# Designing a minibinder for an Asgard nascent polypeptide-associated complex protein

The target is the nascent polypeptide-associated complex protein from the Asgard group.

Target sequence: MQQKRKKSSPKDMKKMMRKMQKQGQMDFNEIQNVEEVIIRTAEKDIVIEGAQVTKLMVPGQGEMYQVIGDGVDRAKSAESAVAEEGQVEEEGAISPEDAQLVAGQAGVSLEEAEAALRQTGGDLAKAILLLKQSNF

Starting binder sequence: GRRRIYTLAFNERTDDGGRDRYLFLVASSEDVLMMLILLLAAKSEEQIREIVEAFIESDPELRDDAIPLYEFGLIVLRERRRRN

Predicted structure:
Amino acid sequence: MQQKRKKSSPKDMKKMMRKMQKQGQMDFNEIQNVEEVIIRTAEKDIVIEGAQVTKLMVPGQGEMYQVIGDGVDRAKSAESAVAEEGQVEEEGAISPEDAQLVAGQAGVSLEEAEAALRQTGGDLAKAILLLKQSNF
Amino acid sequence: GRRRIYTLAFNERTDDGGRDRYLFLVASSEDVLMMLILLLAAKSEEQIREIVEAFIESDPELRDDAIPLYEFGLIVLRERRRRN
Repeated sequence: MQQKRKKSSPKDMKKMMRKMQKQGQMDFNEIQNVEEVIIRTAEKDIVIEGAQVTKLMVPGQGEMYQVIGDGVDRAKSAESAVAEEGQVEEEGAISPEDAQLVAGQAGVSLEEAEAALRQTGGDLAKAILLLKQSNF
Repeated sequence: GRRRIYTLAFNERTDDGGRDRYLFLVASSEDVLMMLILLLAAKSEEQIREIVEAFIESDPELRDDAIPLYEFGLIVLRERRRRN
């Protein structure tokens, strides 16, 4: 009977990550000397000083960045509140099947899934991650 | 307050100005972030299963998340196969 508290899966998942790197499924490298990362939202800025930033390259997913550090909320200054999204695409047709999959996976309405798919250019995985951001 | 932030940022290509935009996902822990990265990179259903099983083995309360996580991995894999 194996012990229940095999615990903390970081060790096992790190091994999986190294295997994937050796097999060419991903690559990563740390970005040195990061002074700060600013996550700018409609309501506030989250500032992460001295963040640990790792660039991730996964074929088919594009560039991604892992950012880890201690964040502090900061009120937005008024000058860059440019949340203008003029990105209403009317062109890309969203597959109804894709919208249904995103809605089911993220637990949201079909309209929200369609909006997320438009925002991510039809990328199902990114749409699901965007929608689950508030639930993760 | 200061809090520990675990974030994954995706580069999103701008349509015109040459200014990159990033989509940010904030995860509740390093384990969640690592699991998501692994699922985005998985190439087979077997890898997806291994990732989900390793993630939920750490805490039995996560078992209710196993099916949704596995389904997410399948969606990612399906998308990569469609694009290839």

All structures and binding outcomes here are computed predictions, not laboratory measurements.

## The first strand and the helices

What happens when the starting binder, the first template, receives L8R, L40F, E71W and F72S?

Predicted binding is greatly reduced, and the variant cannot be placed reliably. In the template, L8 rests on target M64, L40 on target Q61 and L129, and F72 on target A125, I128 and L129, while E71 is peripheral. Disturbing this largely hydrophobic surface probably hurts, though no single change can be blamed.

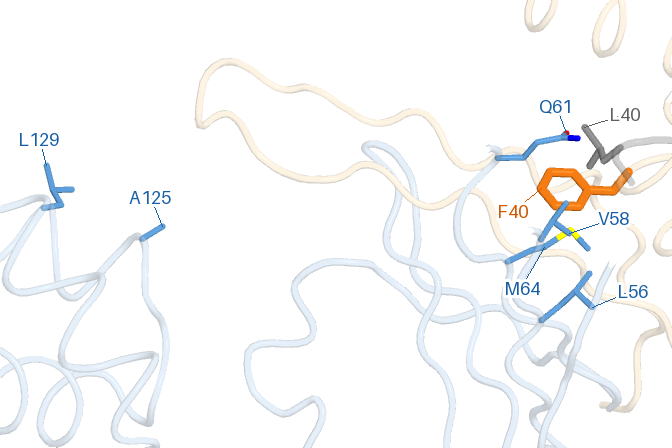
L40F among target L56, V58, Q61, M64 and L129, with the old side chain gray, the new one orange and target residues blue. The close-ups each come from a single predicted structure, whose polar contacts are dashed; the description keeps to bonds found in a majority of the models.

How does F10T, in the first strand, fare alone?

It sharply reduces predicted binding, leaving the pose uncertain. The binder's F10 ring lies against target M64, K126 and L129. Threonine is probably too small to bridge these residues in the starting arrangement.

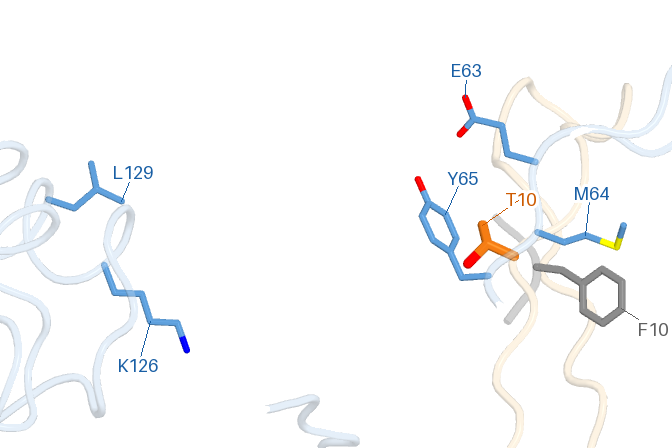
F10T beside target E63, M64, Y65, K126 and L129.

Does D64E, in the third helix, make a difference?

Predicted binding is essentially unchanged, so the template stays. Neither acidic side chain holds a lasting contact with the target. Elsewhere, binder R21 gains a hydrogen bond to the backbone of target Q119, without evident benefit.

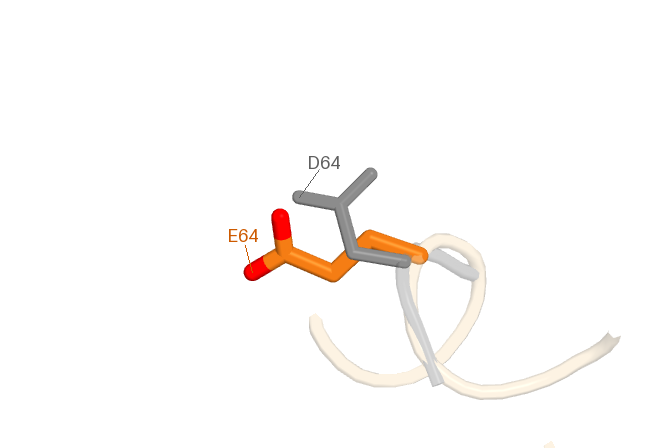
D64E, with no target residue near enough to draw.

What follows from F24S, D31E, L33P and M35R?

Predicted binding is much reduced, with no dependable pose. Template F24 contacts target I39 and Q133, L33 lies against target Q66 and I68, and D31 and, faintly, M35 meet target M13. Losing an aromatic ring or putting proline into the first helix could each be costly, but their effects cannot be separated.

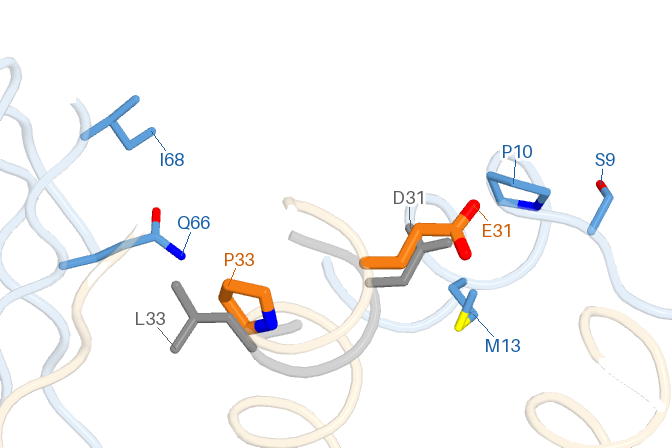
L33P and D31E near target S9, P10, M13, Q66 and I68.

How does the template respond to R4L, S58V and I75A?

Predicted binding falls steeply, and no clear arrangement emerges. Binder R4 originally forms a salt bridge with target D70, which leucine cannot make. Alanine would fill little of the space that binder I75 occupies against target L101, Q105, L124 and I128. Either loss may matter, while binder S58 only grazes target S8 and S9.

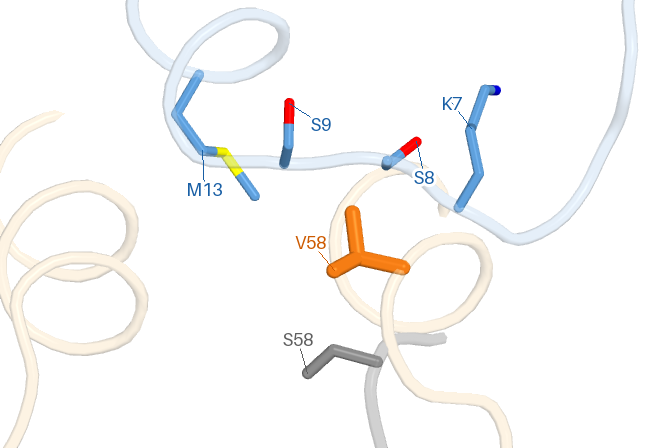
S58V near target K7, S8, S9 and M13.

What does E79L do in the third helix?

Predicted binding is greatly reduced, and the pose becomes unreliable. Binder E79 touches target L124 and sits near the like charge of target D98, so leucine might have seemed suitable. The contacts do not explain this result.

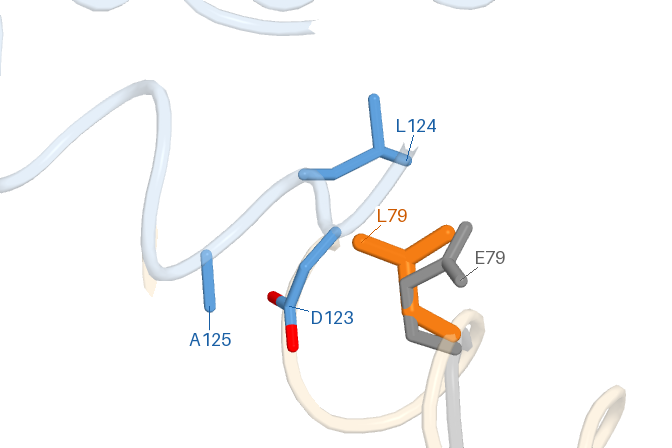
E79L, overlaid on the template's pose, beside target D123, L124 and A125.

## The second helix, the strand edge and their surroundings

What is the effect of T7A, A54M and V76Q together?

Predicted binding is improved, and this variant becomes the template. Where A54 scarcely reached the target, M54 settles against target S8, D12, M13 and M16, with a backbone hydrogen bond to that serine. Its long, flexible side chain plausibly suits the methionine-rich surface. Binder Q76 turns a marginal contact with target Q61 into a hydrogen bond, while A7 keeps the backbone pairing with target V67 but leaves target I39. The pose also shifts, taking binder F10 off target K126 and L129, so the gain belongs to the whole set.

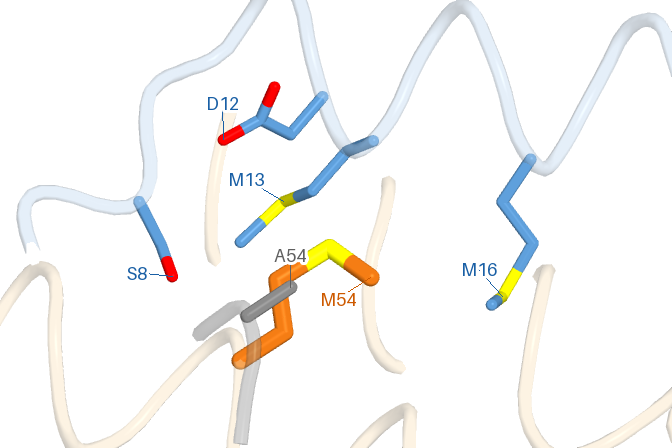
A54M beside target S8, D12, M13 and M16.

Where do I5W, N11S, I37T and L40Y lead?

They leave predicted binding about unchanged and are not kept. Binder W5 extends its packing from target I48 to I39 and I46, and both W5 and S11 preserve their backbone pairing. Binder Y40 adds contact with target V58 and G62. However, binder T37 trades packing on target M17, L56 and Q66 for a hydrogen bond to that glutamine. Gains and losses may cancel.

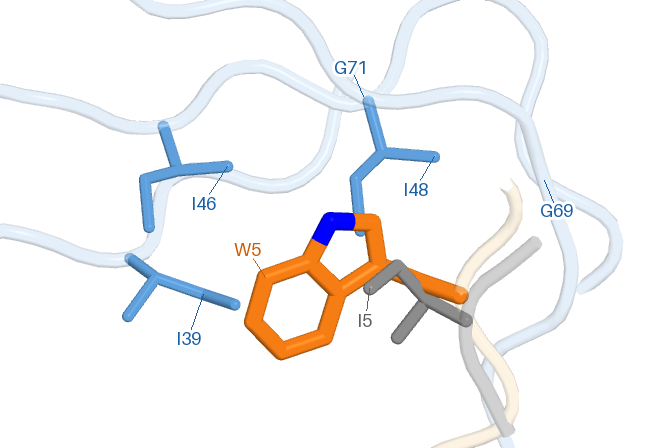
I5W among target I39, I46, I48, G69 and G71.

What comes of L69D, in the third helix?

A large reduction in predicted binding follows. Neither residue steadily touches the target, yet binder I37 loses target M17 and binder R80 loses target G60 and Q61. The effect seems indirect: a charge in place of leucine may disturb how the helix sits within the binder.

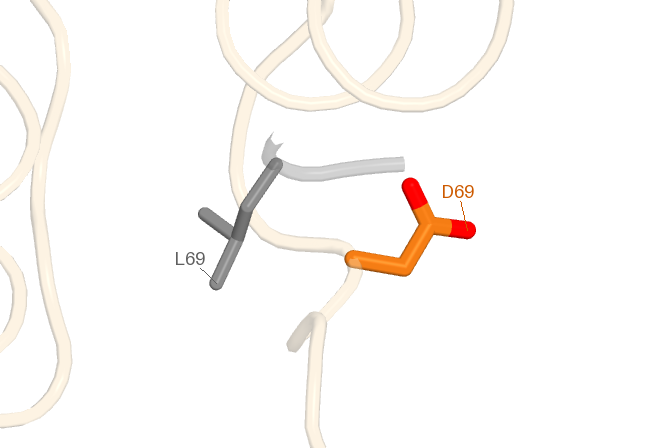
L69D, with the template overlaid on the variant's pose and no target residue close enough to show.

How do Y22P, E57D, S58A and E79R affect the design?

Predicted binding improves, and all four changes enter the template. Binder positions 22 and 79 have no persistent target contact before or after, and A58 rests on target S8 as the serine did. Binder D57 gives up the hydrogen bond to target S8, and binder N11 loses its backbone pairing with target E63. Nothing in these contacts accounts for the gain.

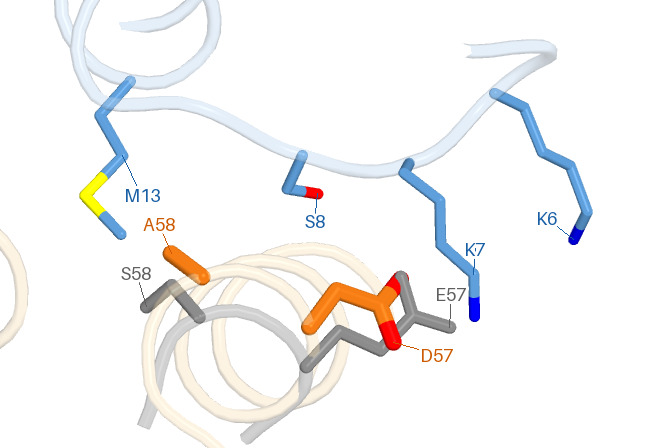
E57D and S58A near target K6, K7, S8 and M13.

## Around target Q61 and Q25

What does the loop change R13L bring?

It improves predicted binding and is carried forward. Arginine had no stable partner, whereas leucine lies against target Q61, and binder L40 also gains contact there. Glutamine has a polar tip, but its methylene groups can support a nonpolar neighbour, which may explain the benefit.

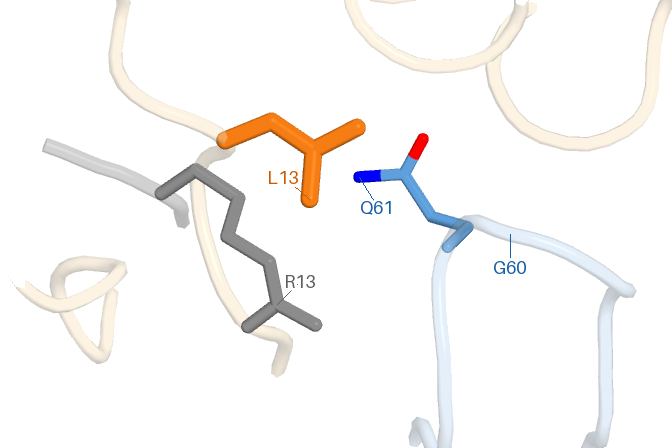
R13L beside target G60 and Q61.

How does a variant with N11T, K43N, Q47S and R80N compare?

Its predicted binding is reduced, so the template stands. Binder N43 swaps packing for a hydrogen bond with target Q25, but S47 no longer reaches target M20 or Q25. Binder N80 retains only target G60, and positions 11, 76 and 80 lose their hydrogen bonds to target Q61. The shorter side chains may lack the necessary reach.

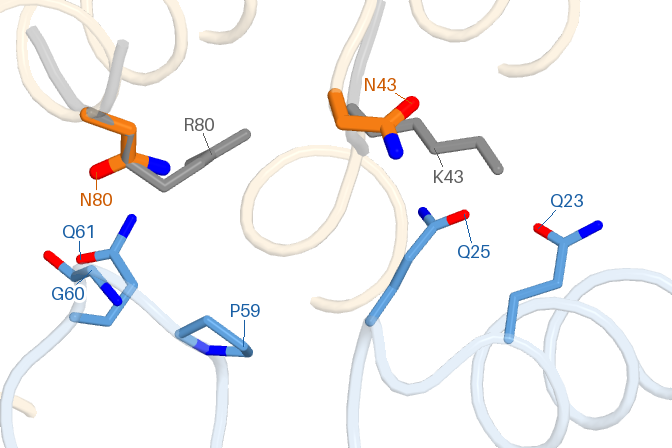
R80N and K43N near target Q23, Q25, P59, G60 and Q61.

And what of N11T combined with L38M, K43R and Q47E?

Predicted binding is improved, making this the new template. Binder R43 keeps lysine's packing on target Q25 and adds hydrogen bonds to target Q23 and Q25. Binder E47 still bonds to target Q25, while its packing moves from target M20 to M16. Like leucine, M38 covers target M16, M17 and M20, and T11 retains the backbone bond to target Q61. Since the previous variant also carries N11T, the difference lies with the other changes, perhaps in having long polar side chains here.

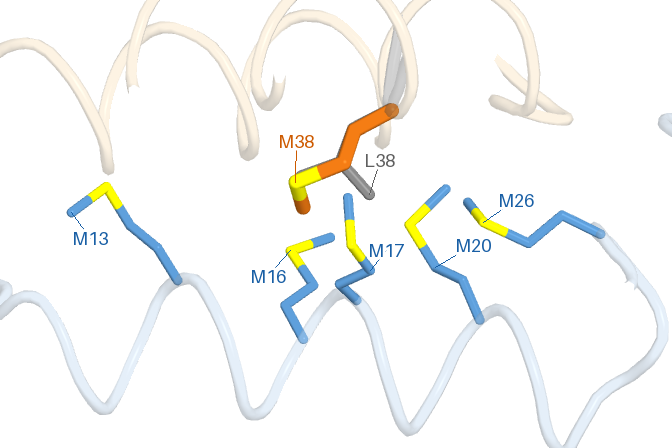
L38M, with the template overlaid on the variant's pose, among target M13, M16, M17, M20 and M26.

## The strand pairing and the hydrophobic faces

What results from R3K, L13M, L40D and F72L?

Predicted binding is strongly reduced, and the binder finds no trustworthy placement. Template R3 forms a salt bridge with target D73, L13 meets target Q61, L40 meets target Q61 and M64, and F72 meets target L129. L40D is the most drastic change, putting charge at a packing position, but it is not tested alone.

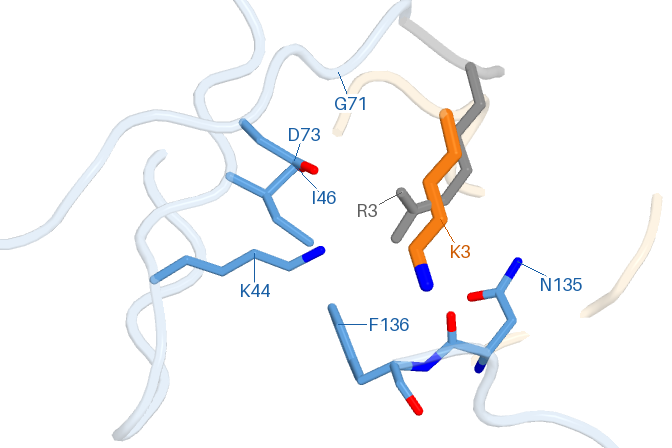
R3K, overlaid on the template's pose, near target K44, I46, G71, D73 and F136.

What do S28Y, L33I and M38R do?

They reduce predicted binding and are dropped. In a shifted pose, binder Y28 exchanges hydrogen bonds with target Q133 for packing on target D98 and L124, and I33 moves from target Q66 and I68 to M13. Binder R38 keeps target M16 but loses target M17 and M20, suggesting that charge suits this oily patch poorly.

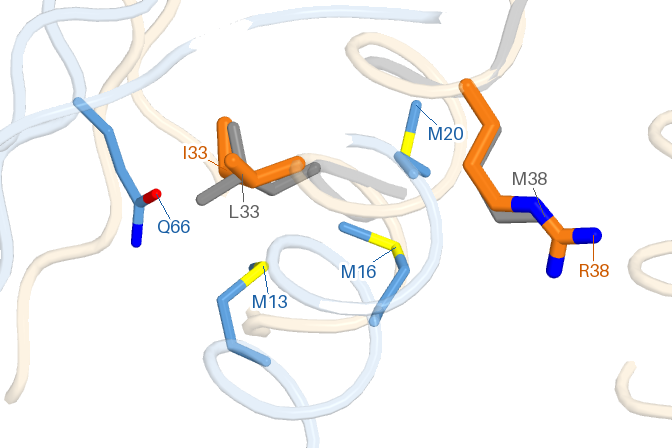
M38R and L33I, with the template overlaid on the variant's pose, near target M13, M16, M20 and Q66.

How do I5V, A7L, R21W and F55Y turn out?

Predicted binding is far lower than the template's. The local contacts offer little explanation: V5 and Y55 keep their partners, L7 adds packing on target I39 and V67, and W21 removes a like charge near target K126. Elsewhere, binder F24 loses target I39, and T11 and L40 lose contacts with target Q61. Added bulk may be displacing neighbours.

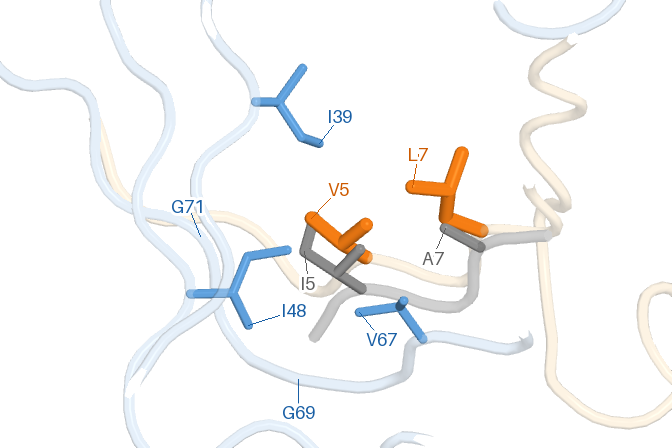
I5V and A7L beside target I39, I48, V67, G69 and G71.

What happens with G1S, F10T, I56V and P68R?

Predicted binding is reduced, and the template is retained. Binder S1 loses the backbone pairing with target D73, and R68 loses proline's packing on target I128 and L129. Binder V56, like isoleucine, makes no lasting contact. T10 still touches target M64, the only partner F10 has in this template, which may be why the setback is milder than with F10T in the starting binder.

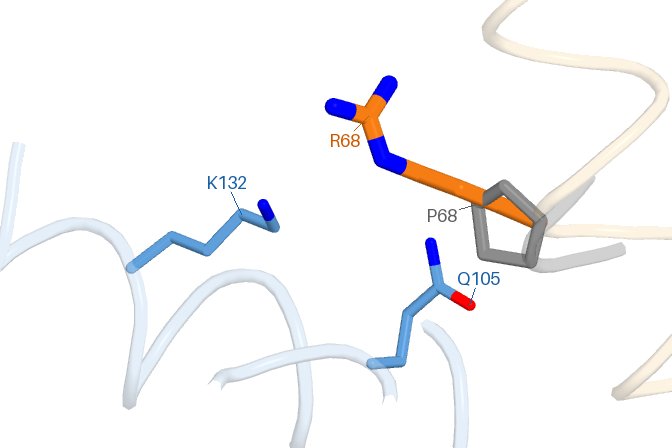
P68R, with the template overlaid on the variant's pose, near target Q105 and K132.

## The whole interface

The best design carries T7A, N11T, R13L, Y22P, L38M, K43R, Q47E, A54M, E57D, S58A, V76Q and E79R. Its predicted binding is greatly improved over the start, and its interface is modelled with confidence.

Final binder sequence: GRRRIYALAFTELTDDGGRDRPLFLVASSEDVLMMLIMLLAARSEEEIREIVEMFIDADPELRDDAIPLYEFGLIQLRRRRRRN

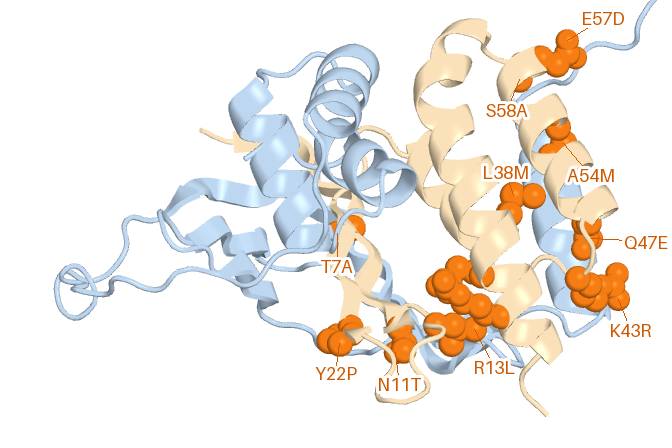
The final complex, with the target pale blue, the binder pale orange and side chains that differ from the start as orange spheres.

The predictions favor a first strand whose backbone pairs with target Y65, V67, G69, G71 and D73, with binder R3 and R4 forming salt bridges to target D73 and D70. They favor nonpolar side chains at binder 34, 38, 51, 54 and 55 against the target's methionine-rich helix, at 8, 10 and 40 against target M64, and at 68, 69 and 72 against target L129. Target Q61 is best met by leucine at binder 13 and long hydrogen-bonding residues at 76 and 80, and target Q25 by long polar residues at 43 and 47.

Single changes argue against L69D and, in the starting binder, F10T and E79L. Less certainly, because the changes come in groups, the predictions disfavor charge at binder 8, 38, 40 or 68, proline at 33, and shorter side chains at 47, 72 and 80.